Side-chain recognition between a nanobody and a DUF2969 protein

The starting design was a 122-residue nanobody modelled against a strand and a neighbouring helix of a DUF2969 domain-containing protein from Limosilactobacillus. Every structure and binding outcome described here was computed, not measured.

Target sequence: MSKKDKKVEVSVKDIERHNQPVQQIFIGDRLIGEVVTDNERFKAMLISNQSEFYVRSQEEGLEIVLQQYHLHQH

Starting nanobody: QLQLVESGGGLVQAGGSLRLSCTASGFTLYMGWFRQGPGKEREFVASIGYGGGSTYYADSVKGRFTISRDNAKNTLYLQMNSLKSEDTAVYYCATSNYYGIDPRHVGDYDYWGKGTRVTVSS

Modelled complex:
Amino acid sequence: MSKKDKKVEVSVKDIERHNQPVQQIFIGDRLIGEVVTDNERFKAMLISNQSEFYVRSQEEGLEIVLQQYHLHQH
Amino acid sequence: QLQLVESGGGLVQAGGSLRLSCTASGFTLYMGWFRQGPGKEREFVASIGYGGGSTYYADSVKGRFTISRDNAKNTLYLQMNSLKSEDTAVYYCATSNYYGIDPRHVGDYDYWGKGTRVTVSS
Repeated sequence: MSKKDKKVEVSVKDIERHNQPVQQIFIGDRLIGEVVTDNERFKAMLISNQSEFYVRSQEEGLEIVLQQYHLHQH
Repeated sequence: QLQLVESGGGLVQAGGSLRLSCTASGFTLYMGWFRQGPGKEREFVASIGYGGGSTYYADSVKGRFTISRDNAKNTLYLQMNSLKSEDTAVYYCATSNYYGIDPRHVGDYDYWGKGTRVTVSS
């Protein structure tokens, strides 16, 4: 049986802000976080509570954004 | 809209190696390889998560096949070593952009390539 009740659609949008690459992360149409290049490091940011996490890659940042989103959906 | 193009299939002798590639036209969260042999249903081969650390393999290929991805190129790879005649199949690239899927289940993948044929001769 599919577990579609637990599935959420993820998409990304790559933009540039102040000459810095930014990967925006969406659940459906809702922006839930971003991963920004910050002085040769990557910073993941949650939109809902403004939490910031320094990470080693955009991939790690996306995973943290999704993990934190999942933990806060009650 | 999302397109997947496989390549690298062909005829190879048992014990040989082959490398499959699949290029996606956009963002892919989960990616996987499935195969369909003659007269069989499509079956799971291997899958990989976005960060490259969440890999799964069917028992029949574990130790012989290696899945990897290059997100800068939107490309999925399958290195197939020690090939056996039972590995003969059409190999399909598949993706899902849904978080929380079962990456081993064929029904959880939304986008599929046309497949690339692998024939292993004795």

Numbering is sequential along each chain and follows no antibody scheme. In the binder's first recognition loop, CDR1, Phe27 lay against target Val10, Ser11, Val12 and Leu62, and Leu29 against target Val10 and Leu66. In CDR2, Tyr50 rested on target Glu59 and Leu62, while the Gly51 backbone hydrogen-bonded to target Glu63. Framework residue Asn71 bonded to target Glu59.

In CDR3, Asn97 and Tyr99 paired backbone to backbone with target Val10 and Val8, respectively, and Tyr99 also met target Leu66 and His70. Binder Tyr98 covered target Lys7, Val8 and Glu9, with binder Ile101 touching the same lysine. Each trial edited the best nanobody so far, called the template.

1. Under p.Gly49Asn and p.Tyr98Val, predicted affinity went up. Binder Asn49 brushed target Glu63, where glycine had made no lasting contact, and Val98 kept only target Lys7 of the tyrosine's partners. Binder Asn97 gained contact with target Glu9, while Tyr99 lost its backbone bond to target Val8. A smaller residue may have let CDR3 settle differently, although neither edit was tested alone. Both entered the template.

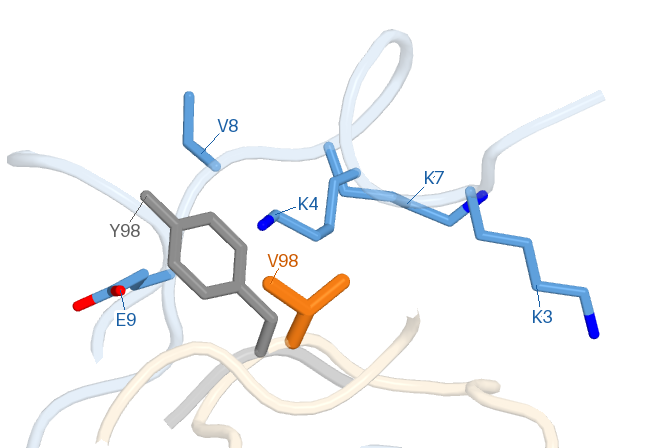
The p.Tyr98Val edit, with the old side chain in gray, the new in orange, and target Lys3, Lys4, Lys7, Val8 and Glu9 in blue. In every panel, a dashed line is a polar contact in that particular model; the description keeps to bonds found in a majority of the models.

2. It seemed that p.Tyr50Leu and p.Ile101Leu left predicted affinity far lower. The variant could not be placed reliably on the target. In the template, Tyr50 had rested on target Glu59 and Leu62, whereas Ile101 had no stable partner. Loss of the broad aromatic ring was therefore the likelier cause, though an unproven one.

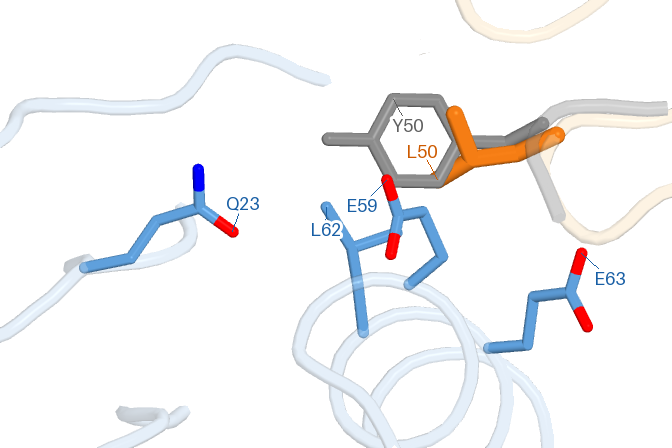
The p.Tyr50Leu edit with target Gln23, Glu59, Leu62 and Glu63.

3. In modelled binding, the variant carrying p.Asn49Arg and p.Val98Ser was impaired. Arg49 turned a glancing contact with target Glu63 into a salt bridge, and Ser98 stayed against target Lys7 while adding a hydrogen bond to target Glu9. Binder Asp110 paired with target Lys7, but Asn97 lost its packing against target Glu9. The new polar contacts may not have repaid the cost of shedding water.

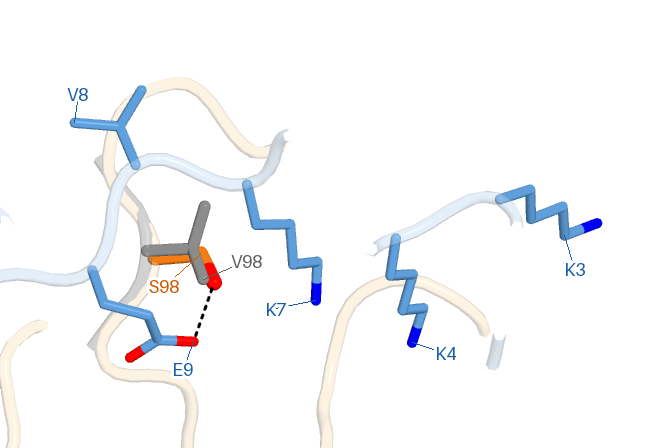
The p.Val98Ser edit beside target Lys7, Val8 and Glu9.

4. Versus the template, the p.Asn49His variant was predicted to be the weaker binder. Histidine hydrogen-bonded to target Glu63, which asparagine had only grazed. Meanwhile, binder Tyr99 regained its backbone bond to target Val8, and Asn97 again came away from target Glu9. The bulkier ring may have gained its bond at the expense of fit elsewhere.

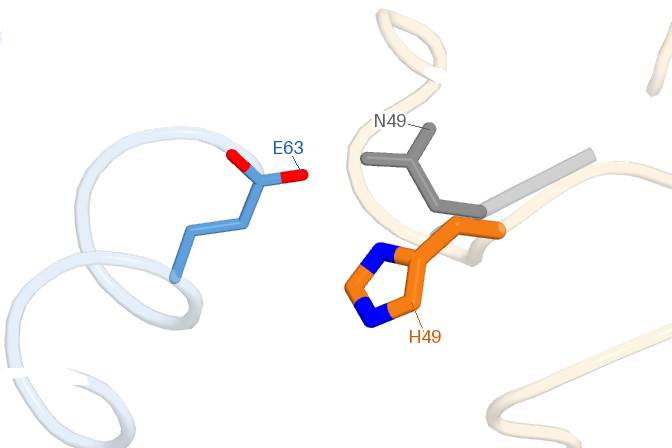
The p.Asn49His edit and target Glu63.

5. When p.Gly51Ala was introduced, the modelled complex was tighter. The template's glycine had only skimmed target Glu59 and Glu63; alanine nestled against both and made a backbone hydrogen bond to the latter. Binder Asn49 now bonded to target Glu63 as well. The methyl group plausibly filled a small gap and steadied a flexible loop against the helix. The edit was carried forward.

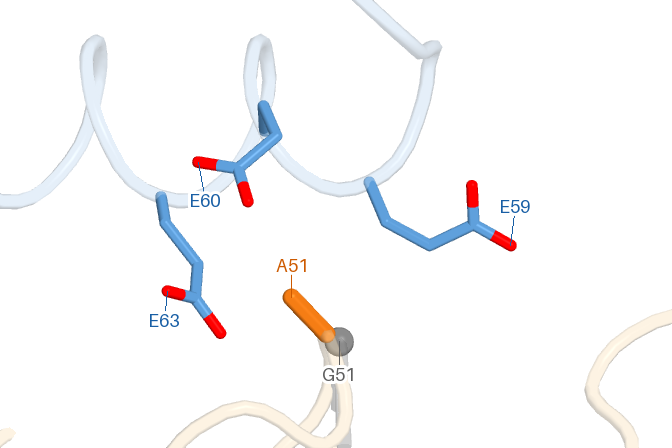
The p.Gly51Ala edit with target Glu59, Glu60 and Glu63.

6. The combination of p.Val98Glu and p.Asp108Pro underperformed the template in predicted binding. Binder position 98 traded a faint contact with target Glu9 for packing against target Lys7, without forming a salt bridge. Position 108 had no lasting contact either way. An acid near target Glu9, or a proline constraining CDR3, could have been responsible.

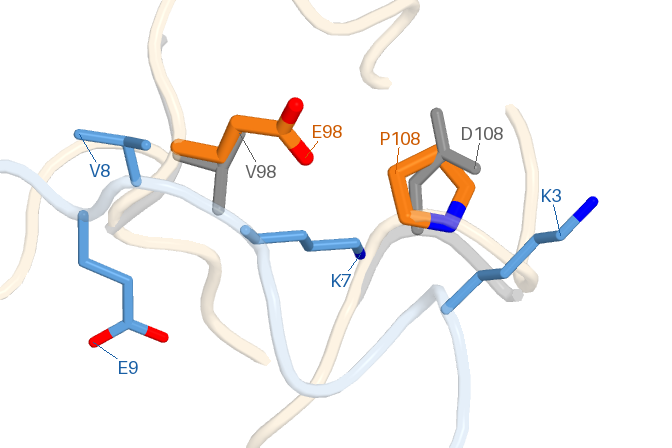
The p.Val98Glu and p.Asp108Pro edits with target Lys3, Lys7, Val8 and Glu9.

7. Under p.Asn49Arg and p.Ala51Gly, computed affinity fell sharply. Arg49 replaced the hydrogen bond to target Glu63 with a salt bridge. Gly51 kept the backbone bond but gave up the close fit against target Glu59 and Glu63. Since alanine had helped on its own, its removal probably contributed, and the charge pair did not make up the loss.

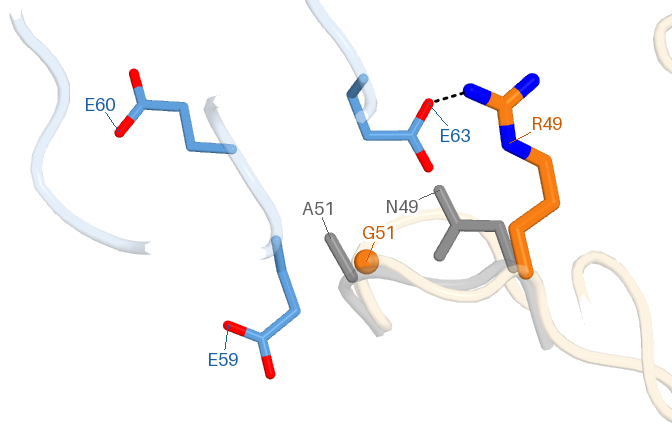
The p.Ala51Gly and p.Asn49Arg edits beside target Glu59, Glu60 and Glu63.

8. Together, p.Val98Ala and p.Ile101Leu appeared to leave predicted affinity much lower. Val98 had lightly touched target Glu9, whereas Ala98 leaned on target Lys7; Leu101 lost isoleucine's marginal contact with target Lys3. Such small changes did not explain so large a drop. Both edits removed beta-branched side chains, which restrict the backbone and may have helped shape CDR3.

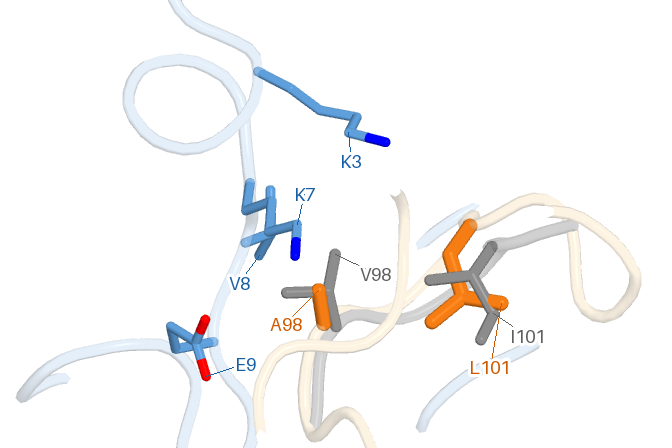
The p.Val98Ala and p.Ile101Leu edits with target Lys3, Lys7, Val8 and Glu9.

9. In computed binding, the variant with p.Val98Tyr and p.Ile101Glu was severely impaired. Where the old side chains had made only fleeting contacts, Tyr98 spread over target Lys7, Val8 and Glu9, and Glu101 formed a salt bridge with target Lys7. The backbone bond between binder Tyr99 and target Val8 also returned. These added contacts did not account for the loss, and neither edit could be singled out.

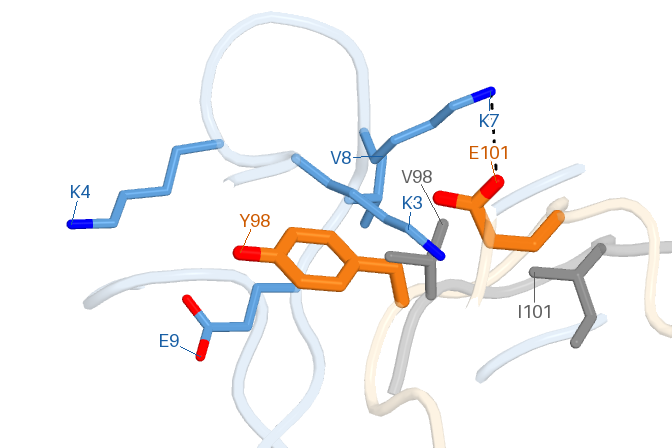
The p.Val98Tyr and p.Ile101Glu edits near target Lys7, Val8 and Glu9.

10. Against the template, the variant bearing p.Gly100Ser and p.Asp110Gln was expected to bind more weakly. Binder Asp110 had lain against target Lys4, close to the like charge of target Glu9. Gln110 hydrogen-bonded to that glutamate but left the lysine, and position 100 shifted its light touch from target Lys3 to Lys6. Losing the lysine contact, or glycine's flexibility, may have outweighed any relief of repulsion.

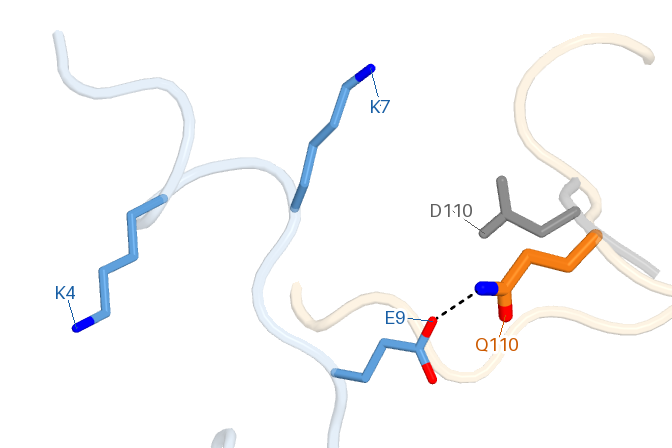
The p.Asp110Gln edit with target Lys4, Lys7 and Glu9.

11. When p.Asn49Glu and p.Tyr111Thr were introduced, the predicted complex was far weaker. Asn49 had bonded to target Glu63, and Tyr111 had both bonded to and rested on target Glu9; neither replacement held a contact. Binder Ala51 also lost its bond to target Glu63, and Leu29 parted from target Leu66. Repulsion from the acidic helix and the shorter reach of threonine were both plausible causes.

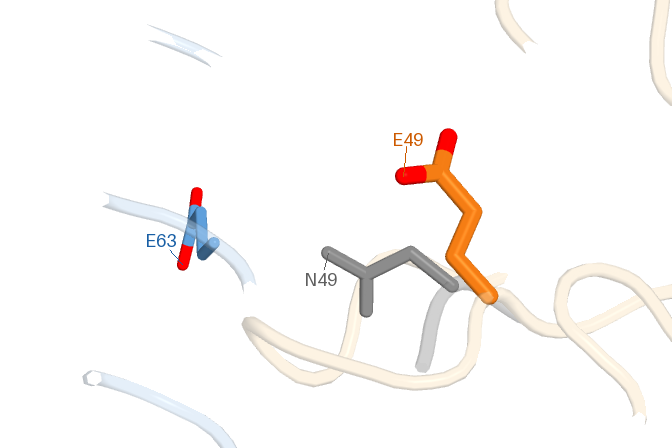
The p.Asn49Glu edit and target Glu63.

12. The pairing of p.Phe27Tyr and p.Tyr50Pro fell far short of the template in predicted binding, and no trustworthy arrangement of the complex emerged. Phe27 had occupied the largely nonpolar patch around target Val10, Val12 and Leu62, where an added hydroxyl might be hard to bury. Proline removed the tyrosine that had bonded to target Gln58 and covered target Glu59 and Leu62, and it may have distorted CDR2. Either edit could have sufficed.

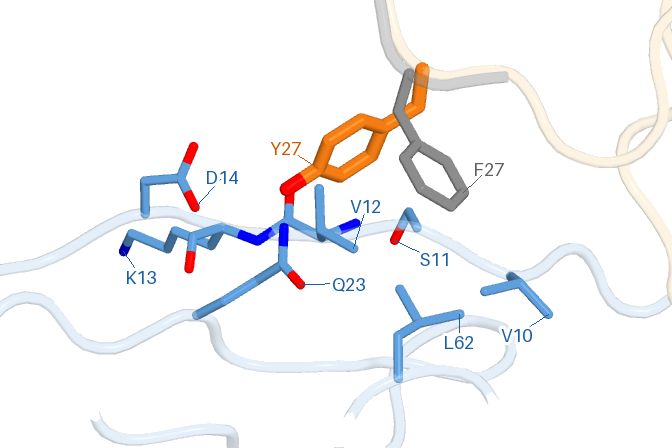
The p.Phe27Tyr edit, with the variant laid onto the template's pose, near target Val10, Ser11, Val12 and Leu62.

13. Under p.Ala51Lys and p.Asn97Met, modelled affinity went down. Lys51 lay along target Glu59 and Glu60, abandoning alanine's contacts with target Glu63, and binder Asn49 lost its bond there too. Met97 preserved asparagine's packing against target Glu9 and its backbone pairing with target Val10. The contacts thus suggested, without proving, that lysine was too long for position 51 despite its complementary charge.

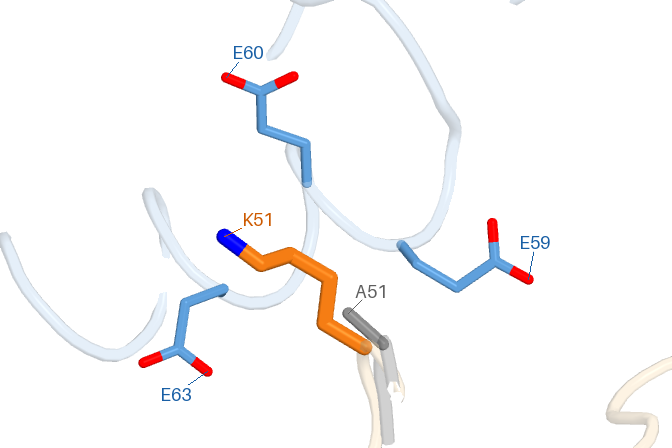
The p.Ala51Lys edit with target Glu59, Glu60 and Glu63.

14. It seemed that p.Asn97Lys and p.Tyr99Asn left computed affinity lower. Lys97 retained the contacts with target Glu9 and Val10, the latter a backbone pairing that needs no particular side chain. Asn99 still reached target Leu66 but no longer His70. An aromatic ring may have spanned those helix residues better than a short amide, although a cost from the lysine could not be excluded.

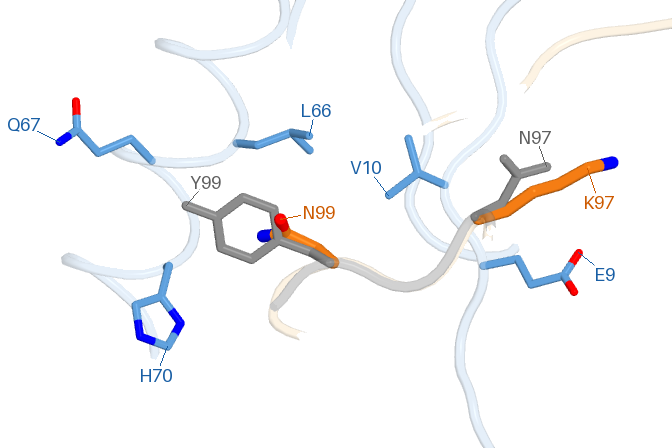
The p.Tyr99Asn and p.Asn97Lys edits with target Glu9, Val10, Leu66 and His70.

15. In predicted binding, the variant with p.Tyr99Asn and p.Tyr111His was greatly impaired. Asn99 left target Leu66 and His70, settling against target Val10 with a backbone bond to target Val8. His111 kept none of tyrosine's hold on target Glu9. As in trial 11, a large loss accompanied replacement of binder Tyr111, which suggested a role for it that neither trial isolated.

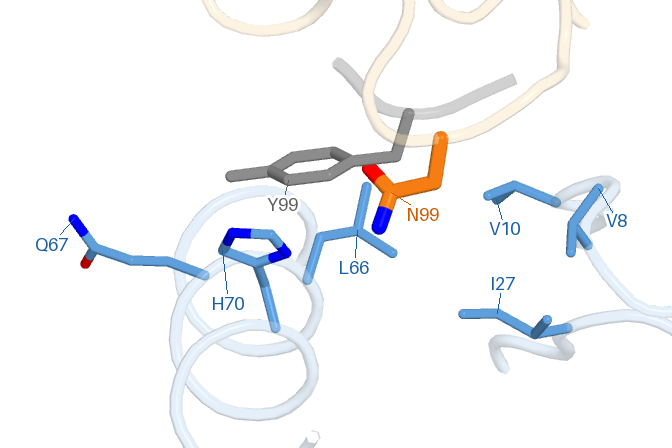
The p.Tyr99Asn edit among target Val8, Val10, Leu66 and His70.

16. Versus the template, the variant carrying p.Gly53Ser and p.Ser54Thr was predicted to be the stronger binder. Neither CDR2 position held a target contact before or after, although binder Val98 now fitted against target Val8. Any benefit was presumably indirect, perhaps from stiffening a glycine-rich loop. Both edits joined the template.

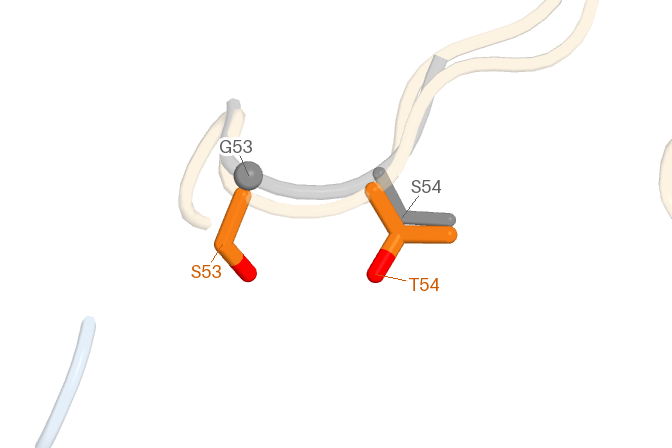
The p.Gly53Ser and p.Ser54Thr edits, with no target residue near enough to be drawn.

17. When p.His105Lys was introduced, the modelled complex was about as tight as before. Neither histidine nor lysine at this CDR3 position made a lasting contact with the target, which probably explained the indifference to added charge. The template was kept with His105.

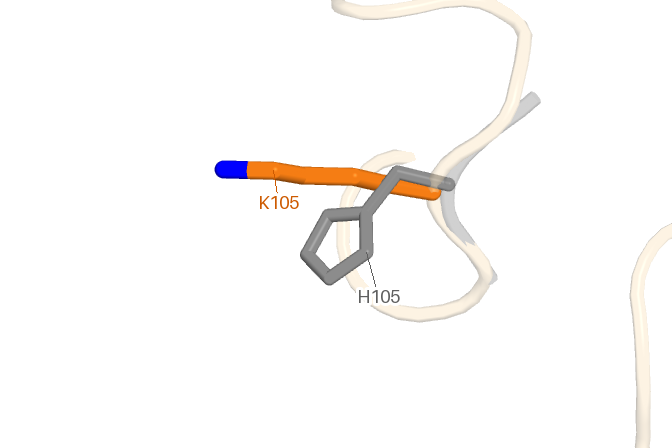
The p.His105Lys edit, with no target residue close enough to appear.

The best design was the one from trial 16, carrying p.Gly49Asn, p.Gly51Ala, p.Gly53Ser, p.Ser54Thr and p.Tyr98Val. Its predicted binding was far better than that of the starting design, and its interface was modelled with moderate confidence.

Final nanobody: QLQLVESGGGLVQAGGSLRLSCTASGFTLYMGWFRQGPGKEREFVASINYAGSTTYYADSVKGRFTISRDNAKNTLYLQMNSLKSEDTAVYYCATSNVYGIDPRHVGDYDYWGKGTRVTVSS

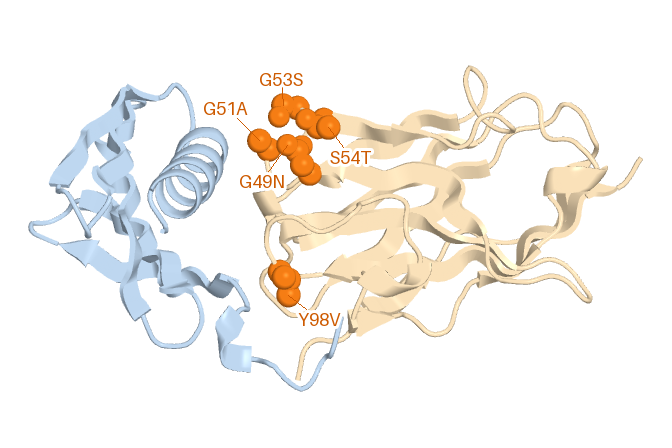
The whole final complex, with the target in pale blue, the binder in pale orange and side chains that differ from the start as orange spheres.

The predictions favored a binder that covered the target's nonpolar strand and helix surface with large hydrophobic side chains. Binder Phe27 and Leu29 lay over target Val10, Val12, Leu62 and Leu66, Tyr50 over target Glu59 and Leu62, and Tyr99 over target Leu66 and His70. Alongside them, Asn97 paired with the backbone of target Val10, and Tyr111 bonded to target Lys6 and Glu9. Every variant that replaced one of these aromatic residues fared worse, though always with a second edit present.

At the acidic helix, the predictions favored compact, neutral partners: Asn49 and the backbones of Tyr50 and Ala51 for target Glu63, and Asn71 for target Glu59. Alanine at binder position 51 was the only gain traced to a single edit. The preferred design also had valine at 98, isoleucine at 101 and, away from the target, serine and threonine at 53 and 54.

The disfavored variants included those with bulky or charged residues at binder positions 49 and 51, and all those that added a salt bridge. Likewise, the backbone bond from binder position 99 to target Val8 returned only in variants that lost ground. On this target, the predictions favored preserving the aromatic contacts and making small, neutral adjustments around them over adding charge pairs.